The target is a DUF5606 domain-containing protein.

Target sequence: MSLEKILSISGKPGLYVLKVQTRTGFVAESLLDGKKITVSLKSNVSLLSEISIYTYESEKPLAEIMQNIAKRENNGQTISHKEDNATLLSYFREVLPEYDEERVYASDVKKIVSWYNTLQEKGLLVADAPAVAEEDTTPTTEEVVAEKAKAPAKKAKAKKE

Starting nanobody, numbered sequentially along its chain: QVQLQESGGGLVQPGGSLRLSCTASESKVPPKSMGWYRQISGKERELVARIWSFNDYTDYSDSVKGRFTITRDNTKNTVYLQMNSLKRGDTAVYYCNAIPAVISDTENIWGQGTQVTVSS

A model of the two together, with the target as the first chain:
Amino acid sequence: MSLEKILSISGKPGLYVLKVQTRTGFVAESLLDGKKITVSLKSNVSLLSEISIYTYESEKPLAEIMQNIAKRENNGQTISHKEDNATLLSYFREVLPEYDEERVYASDVKKIVSWYNTLQEKGLLVADAPAVAEEDTTPTTEEVVAEKAKAPAKKAKAKKE
Amino acid sequence: QVQLQESGGGLVQPGGSLRLSCTASESKVPPKSMGWYRQISGKERELVARIWSFNDYTDYSDSVKGRFTITRDNTKNTVYLQMNSLKRGDTAVYYCNAIPAVISDTENIWGQGTQVTVSS
């Protein structure tokens, strides 16, 4: 999952990429403005790869929901987080019909669509986009191309059979 | 709803040891952090130890460093607090705490508390 180094930090807007872990904290880079910050290990930090959304029967991983949105939007942007609450909730009902309407709020949906659009814009949602490990470590072998300071615009998602 | 099940409290002599355990149940969402707080009679609840799923970072209050060790069993949503070299000042109600890994960032789940008494 390409979300393994993507962080949400409580009290800070937007998403961050984990860059370096230090003895007393870690360095994270904002996806909003590219600025690096030092974050205490005591900070309330969430890895997007570990976040789930309540459904009536259980929970669904955010990463799976993001992939469903991407499929639905043909890997393009989705609705704006600035839409009104009724629009956001109606949209989310189409994305995850089983979501628990008593525990998932419009503010949660705002986060989901805002995060999706940020990650899509940065090219972090494609199946073989190891953006957080673009420089040295990745499970994909196509990272040699990305070392030239840009990923190919069309990564082949289809592995040949 | 997430529930915390605590065990391991009790009476112990100074210098003795206890191990507390706490299991998060009733949810398939693993907590993003779990830890222990304590309330000494007449004082505010204070952090004892916390472990985060992010890189297994651990945090300890100064009063317990070197004596207490927090560990986590990733497969059972369970956290343990090994308490060694117990002192009378460690007598308190110990509360398990969890922060669930859900999109909302407002939830904090507390256990019922378990009494630890270090005899005089």

All structures and outcomes described here were predicted by computation, and none was measured.

The first round swapped S to P at position 53 and D to T at position 59, both in the binder's CDR2. The variant was predicted to bind far more weakly than the starting design. Binder S53 had hydrogen-bonded to target E50, and binder D59 had formed a salt bridge with target K42. Proline lacks a hydrogen-bond donor and threonine a charge, but with no reliable pose to inspect, neither could be singled out.

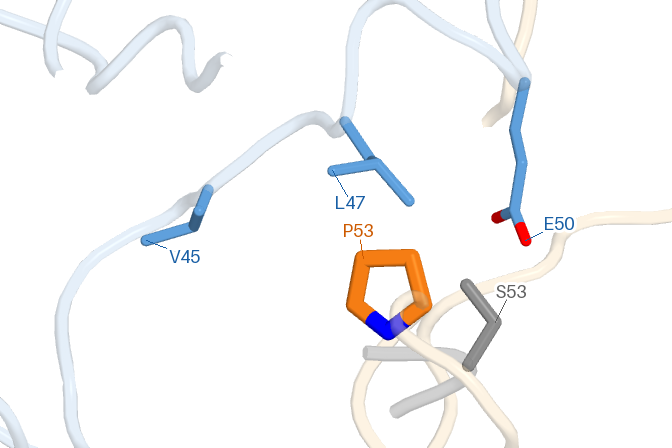
S to P at position 53 near target V45, L47 and E50, with the old side chain gray, the new one orange and the target blue. The close-ups each come from a single predicted structure, whose polar contacts are dashed; the text counts only contacts that most of the models share.

With K to V at position 32, I to S at position 103 and E to D at position 107, predicted binding weakened sharply. Binder K32 had hydrogen-bonded to target N44 and S46. Binder I103, in CDR3, had nestled among target I51, I53, D108, K111, I112 and W115, a largely hydrophobic pocket that a small, polar serine would probably fill poorly. No dependable complex emerged.

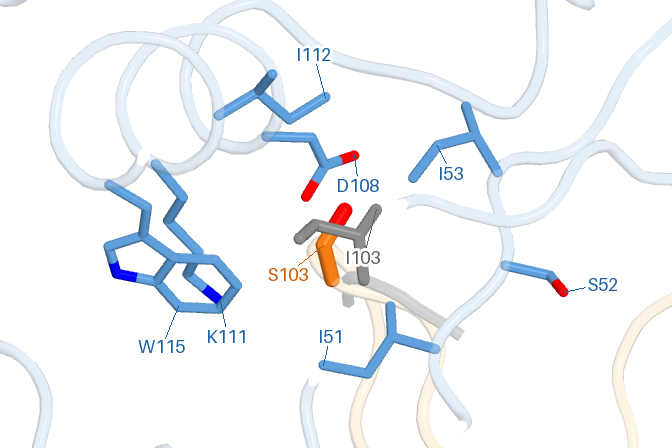
I to S at position 103, laid onto the earlier pose, near target I51, I53 and W115.

The next round brought V to I at position 29, F to Q at position 54 and D to L at position 59, and predicted affinity fell steeply. Binder V29 had touched target E59, while binder F54 had rested on target F26 and L47. Glutamine may have been too polar for that greasy patch, though the pose was uncertain and the swaps came together.

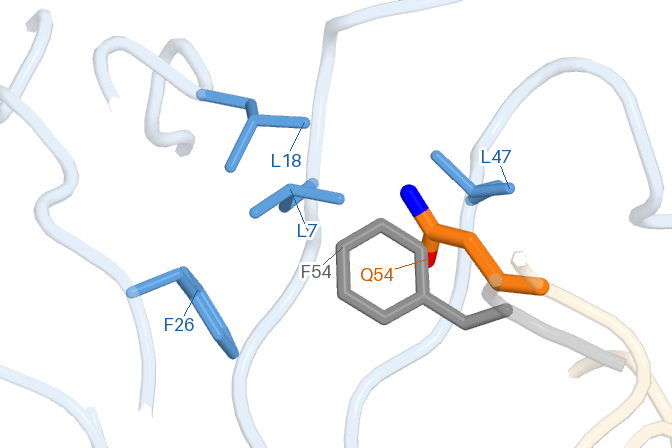
F to Q at position 54, laid onto the earlier pose, near target F26 and L47.

Against the working design, still the starting sequence, a variant with D to G at position 59 and I to P at position 103 roughly tied on predicted affinity. Glycine gave up the salt bridge to target K42. Proline kept most pocket contacts but lost the backbone hydrogen bonds to target S52 and K111. New contacts, including binder Y57 with target F26 and binder D105 with target S10, may have compensated. Neither swap was kept.

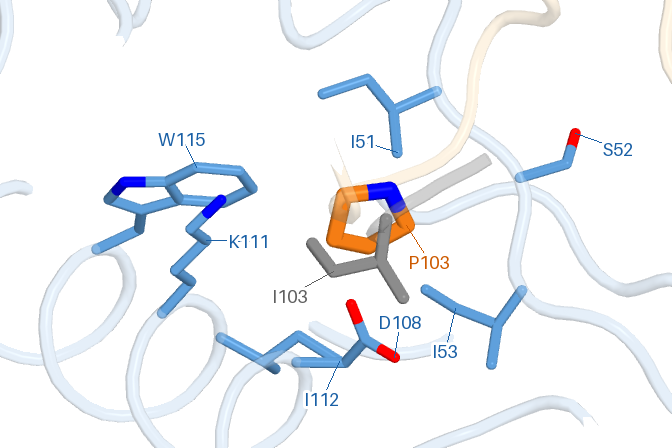
I to P at position 103 among target I51, S52, I53 and W115.

Swapping Y to T at position 57, D to F at position 59 and S to I at position 104 gave a much weaker predicted binder that could not be placed with confidence. Binder Y57 had leaned on target L41, and binder S104 had grazed target D108. Losing the ring or setting a hydrophobic group beside an acid could each have been costly.

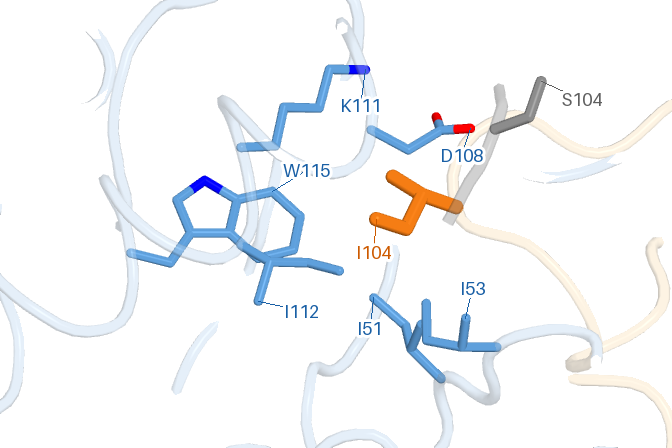
S to I at position 104 near target D108 and K111.

With Y to F at position 57 alone, predicted binding held steady. The ring stayed against target L41 and also reached K42, while binder D59 lost its salt bridge to that lysine. The hydroxyl therefore seemed dispensable, but the swap was not adopted.

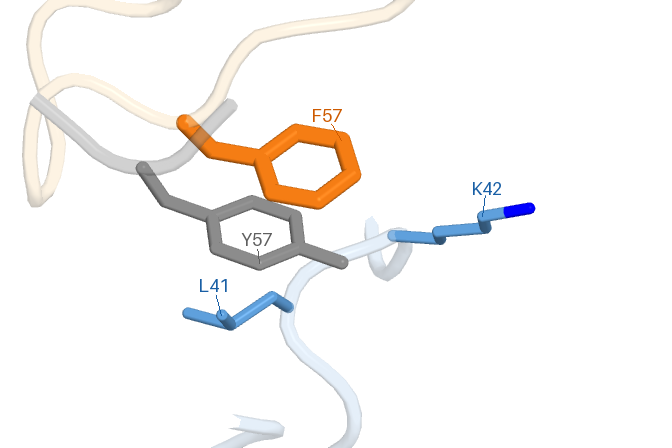
Y to F at position 57 beside target L41 and K42.

A single swap, I to F at position 103, sent predicted affinity far down. Isoleucine had fitted between target I51, I53, I112 and W115, whereas phenylalanine yielded no trustworthy pose. Since both are hydrophobic, the likely problem was a rigid ring too large for the pocket.

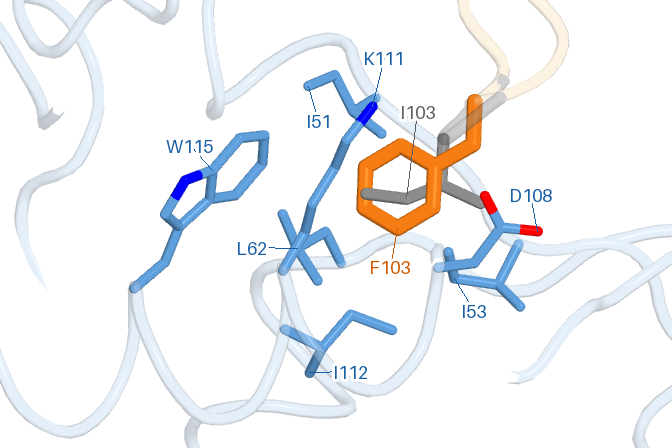
I to F at position 103 among target I51, I53, I112 and W115.

A variant with F to L at position 54, S to F at position 104 and E to D at position 107 lost heavily on predicted affinity, and its placement was uncertain. Leucine preserved the hydrophobic character facing target F26 and L47, and binder E107 had only brushed target Y54. The bulky ring beside target D108 was a plausible, unproven cause.

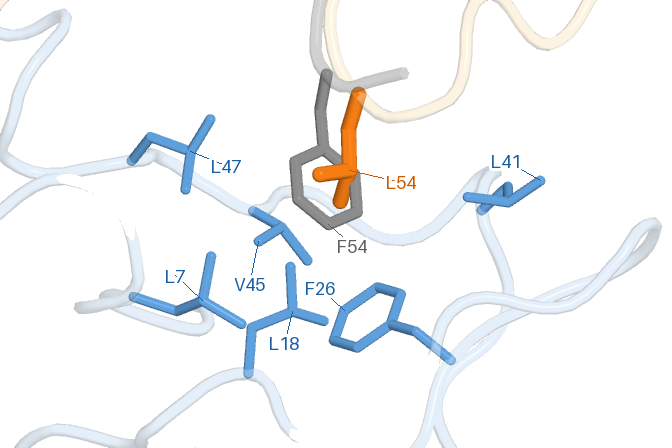
F to L at position 54 near target F26 and L47.

The next variant carried F to M at position 54, Y to W at position 57 and I to L at position 103, and was predicted to be neither stronger nor weaker. In a shifted pose, methionine met target L7, L18 and F26, and tryptophan covered target L41 and K42. Leucine held the pocket and the backbone bond to target S52, though not K111. These sites apparently tolerated some hydrophobic substitution, but the working design stayed unchanged.

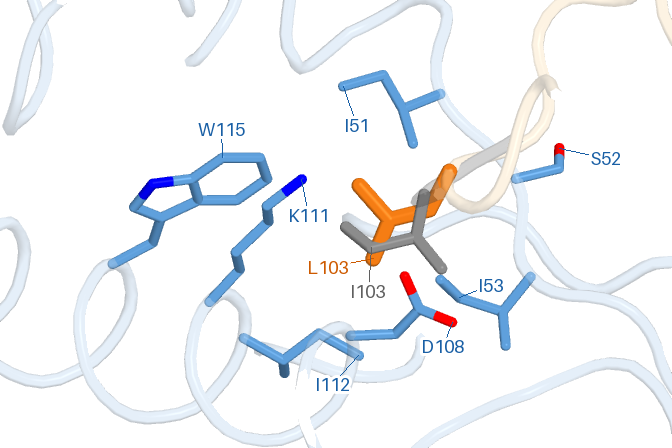
I to L at position 103 among target I51, S52, I53 and W115.

With V to F at position 102 and S to N at position 104, predicted binding improved. Valine had touched only target Y54, while the broader ring spanned S52, Y54 and E59. Asparagine turned a glancing contact with target D108 into a hydrogen bond. The pose shifted, bringing binder K28 and V29 against target P61 and breaking the salt bridge to target K42. Both swaps entered the working design, their separate contributions unknown.

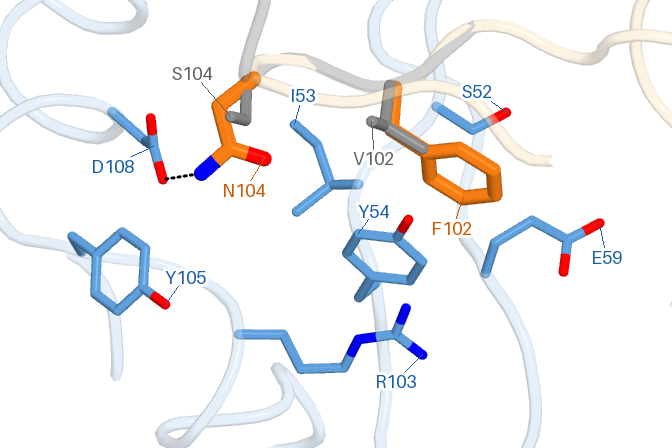
V to F at position 102 and S to N at position 104 near target Y54, E59 and D108.

The binder next received S to E at position 53 and Y to E at position 57, and its predicted affinity dropped sharply, leaving no credible pose. The first swap replaced a hydrogen-bond donor to target E50 with a like charge, and the second replaced the ring on target L41 with an acid. Repulsion and lost hydrophobic contact were both reasonable explanations.

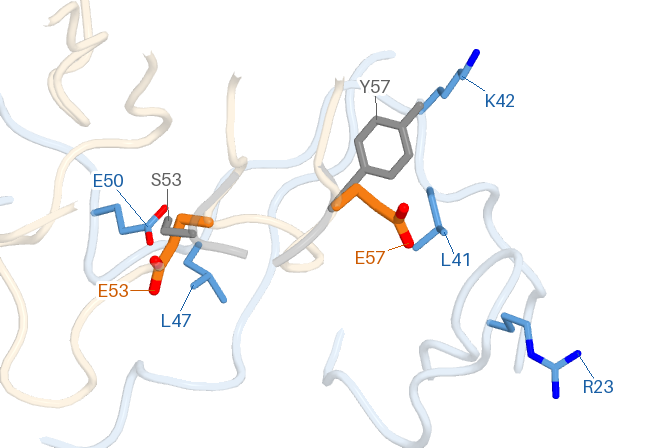
S to E at position 53 and Y to E at position 57, laid onto the earlier pose, near target L41 and E50.

Against the working design, V to F at position 29, Y to A at position 57 and I to T at position 103 together lost by a wide predicted margin. The complex was unresolved. Phenylalanine might have crowded target E50 and P61, where valine had sat, while alanine and threonine offered less hydrophobic surface to target L41 and the W115 pocket, respectively.

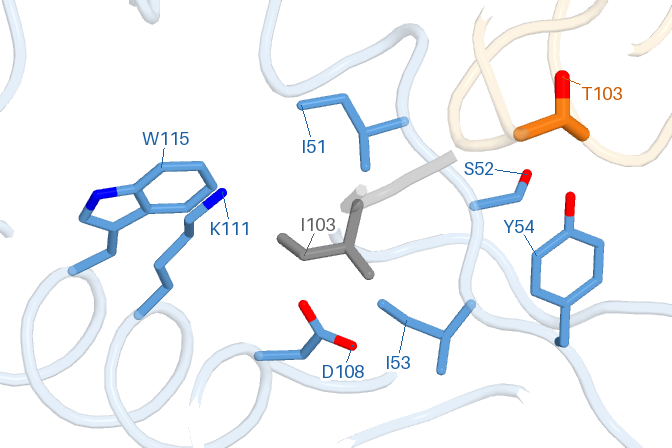
I to T at position 103, laid onto the earlier pose, near target I51, I53 and W115.

Swapping P to K at position 100 made a stronger predicted binder. Proline had made no lasting contact, whereas lysine formed a salt bridge with target E59. The pose also shifted, and binder A101 settled against target I51. The gain belonged to this one swap, probably through charge pairing and perhaps a freer loop, and it was carried forward.

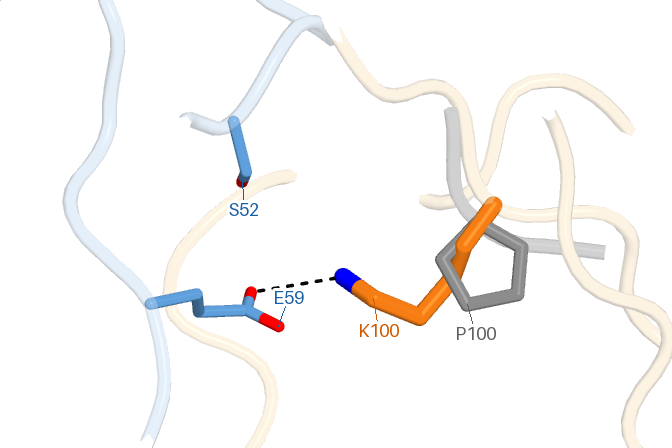
P to K at position 100 near target S52 and E59.

With W to F at position 52 and D to N at position 105, predicted binding changed little. Tryptophan had stood clear of the target, and phenylalanine only skimmed target L41. Despite a shift in pose, asparagine kept aspartate's hydrogen bond to target Y54, suggesting that the charge was unnecessary. Neither swap was retained.

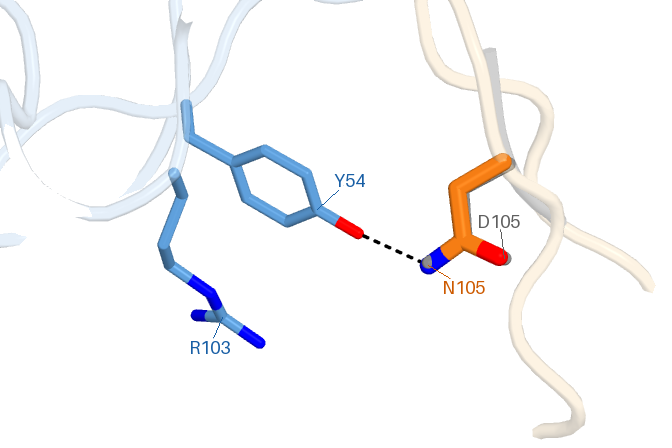
D to N at position 105 near target Y54 and R103.

Three swaps followed, V to T at position 29, N to L at position 55 and A to L at position 101, and predicted affinity rose. As the pose adjusted, threonine kept valine's contacts with target E50 and P61 and added hydrogen bonds to the E50 backbone and S52. Binder L55 extended beyond target Q21 to F26. Binder L101 kept its backbone bond to target S52 and spread from I51 to S46 and E50. All three were kept, with no way to divide the credit.

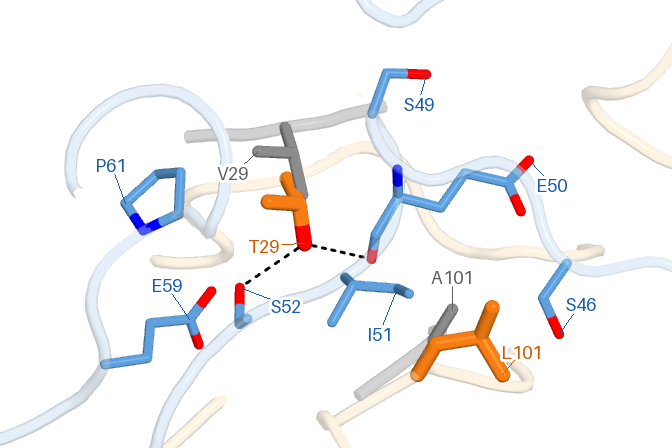
V to T at position 29 and A to L at position 101 near target E50, I51, S52 and P61.

A variant with S to N at position 53, F to L at position 54 and N to S at position 104 beat the working design on predicted affinity. Asparagine kept the hydrogen bond to target E50 and lay more closely against it. Leucine retained target F26 and L47 but released L7, L18 and V45, and neighbouring binder L55 picked up L18. Serine traded hydrogen bonds to target D108 and K111 for one to the backbone of target R103. These mixed changes did not clearly explain the gain, but they showed that L54, earlier part of a failed variant, could be accommodated. All three were kept.

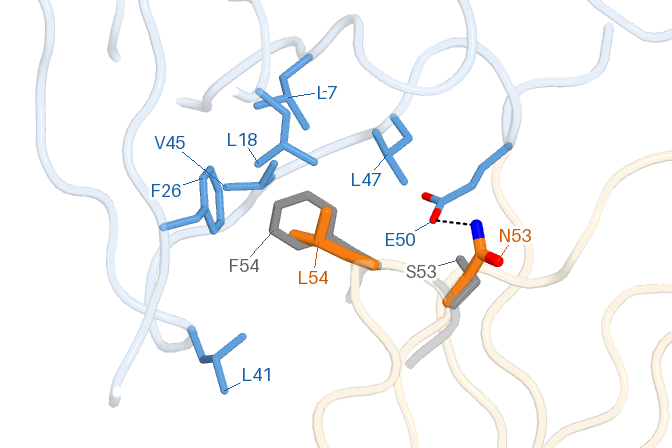
S to N at position 53 and F to L at position 54 near target F26, L47 and E50.

That variant was the best overall, with a confidently modelled interface and far stronger predicted binding than the start.

Final sequence: QVQLQESGGGLVQPGGSLRLSCTASESKTPPKSMGWYRQISGKERELVARIWNLLDYTDYSDSVKGRFTITRDNTKNTVYLQMNSLKRGDTAVYYCNAIKLFISDTENIWGQGTQVTVSS

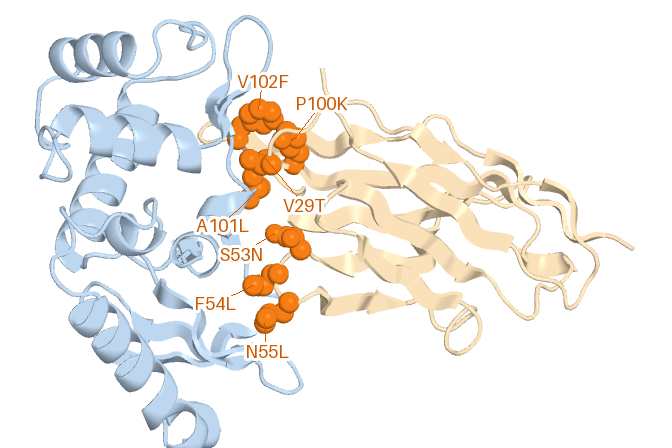
The final complex, with the target pale blue, the binder pale orange and the changed side chains as orange spheres.

The predictions favored a CDR3 anchored to target S52 by backbone hydrogen bonds from binder positions 101 and 103. Position 103 called for a medium aliphatic side chain in the pocket of target I51, I53, I112 and W115. Around it, the best design placed lysine at 100 to pair with target E59, leucine at 101, an aromatic ring at 102 over target Y54, and a small polar residue at 104.

In CDR2, the predictions favored a neutral hydrogen-bond donor at 53 for target E50, hydrophobic residues at 54 and 55 for target F26, and a ring at 57 for target L41. In CDR1, T29 and K32 supplied further hydrogen bonds, while the salt bridge from binder D59 appeared expendable. The clearest thing to avoid was phenylalanine at 103. Polar residues at 54 or 103, proline or an acid at 53, a nonaromatic residue at 57 and bulky hydrophobes at 104 were also suspect, though each appeared only alongside other swaps.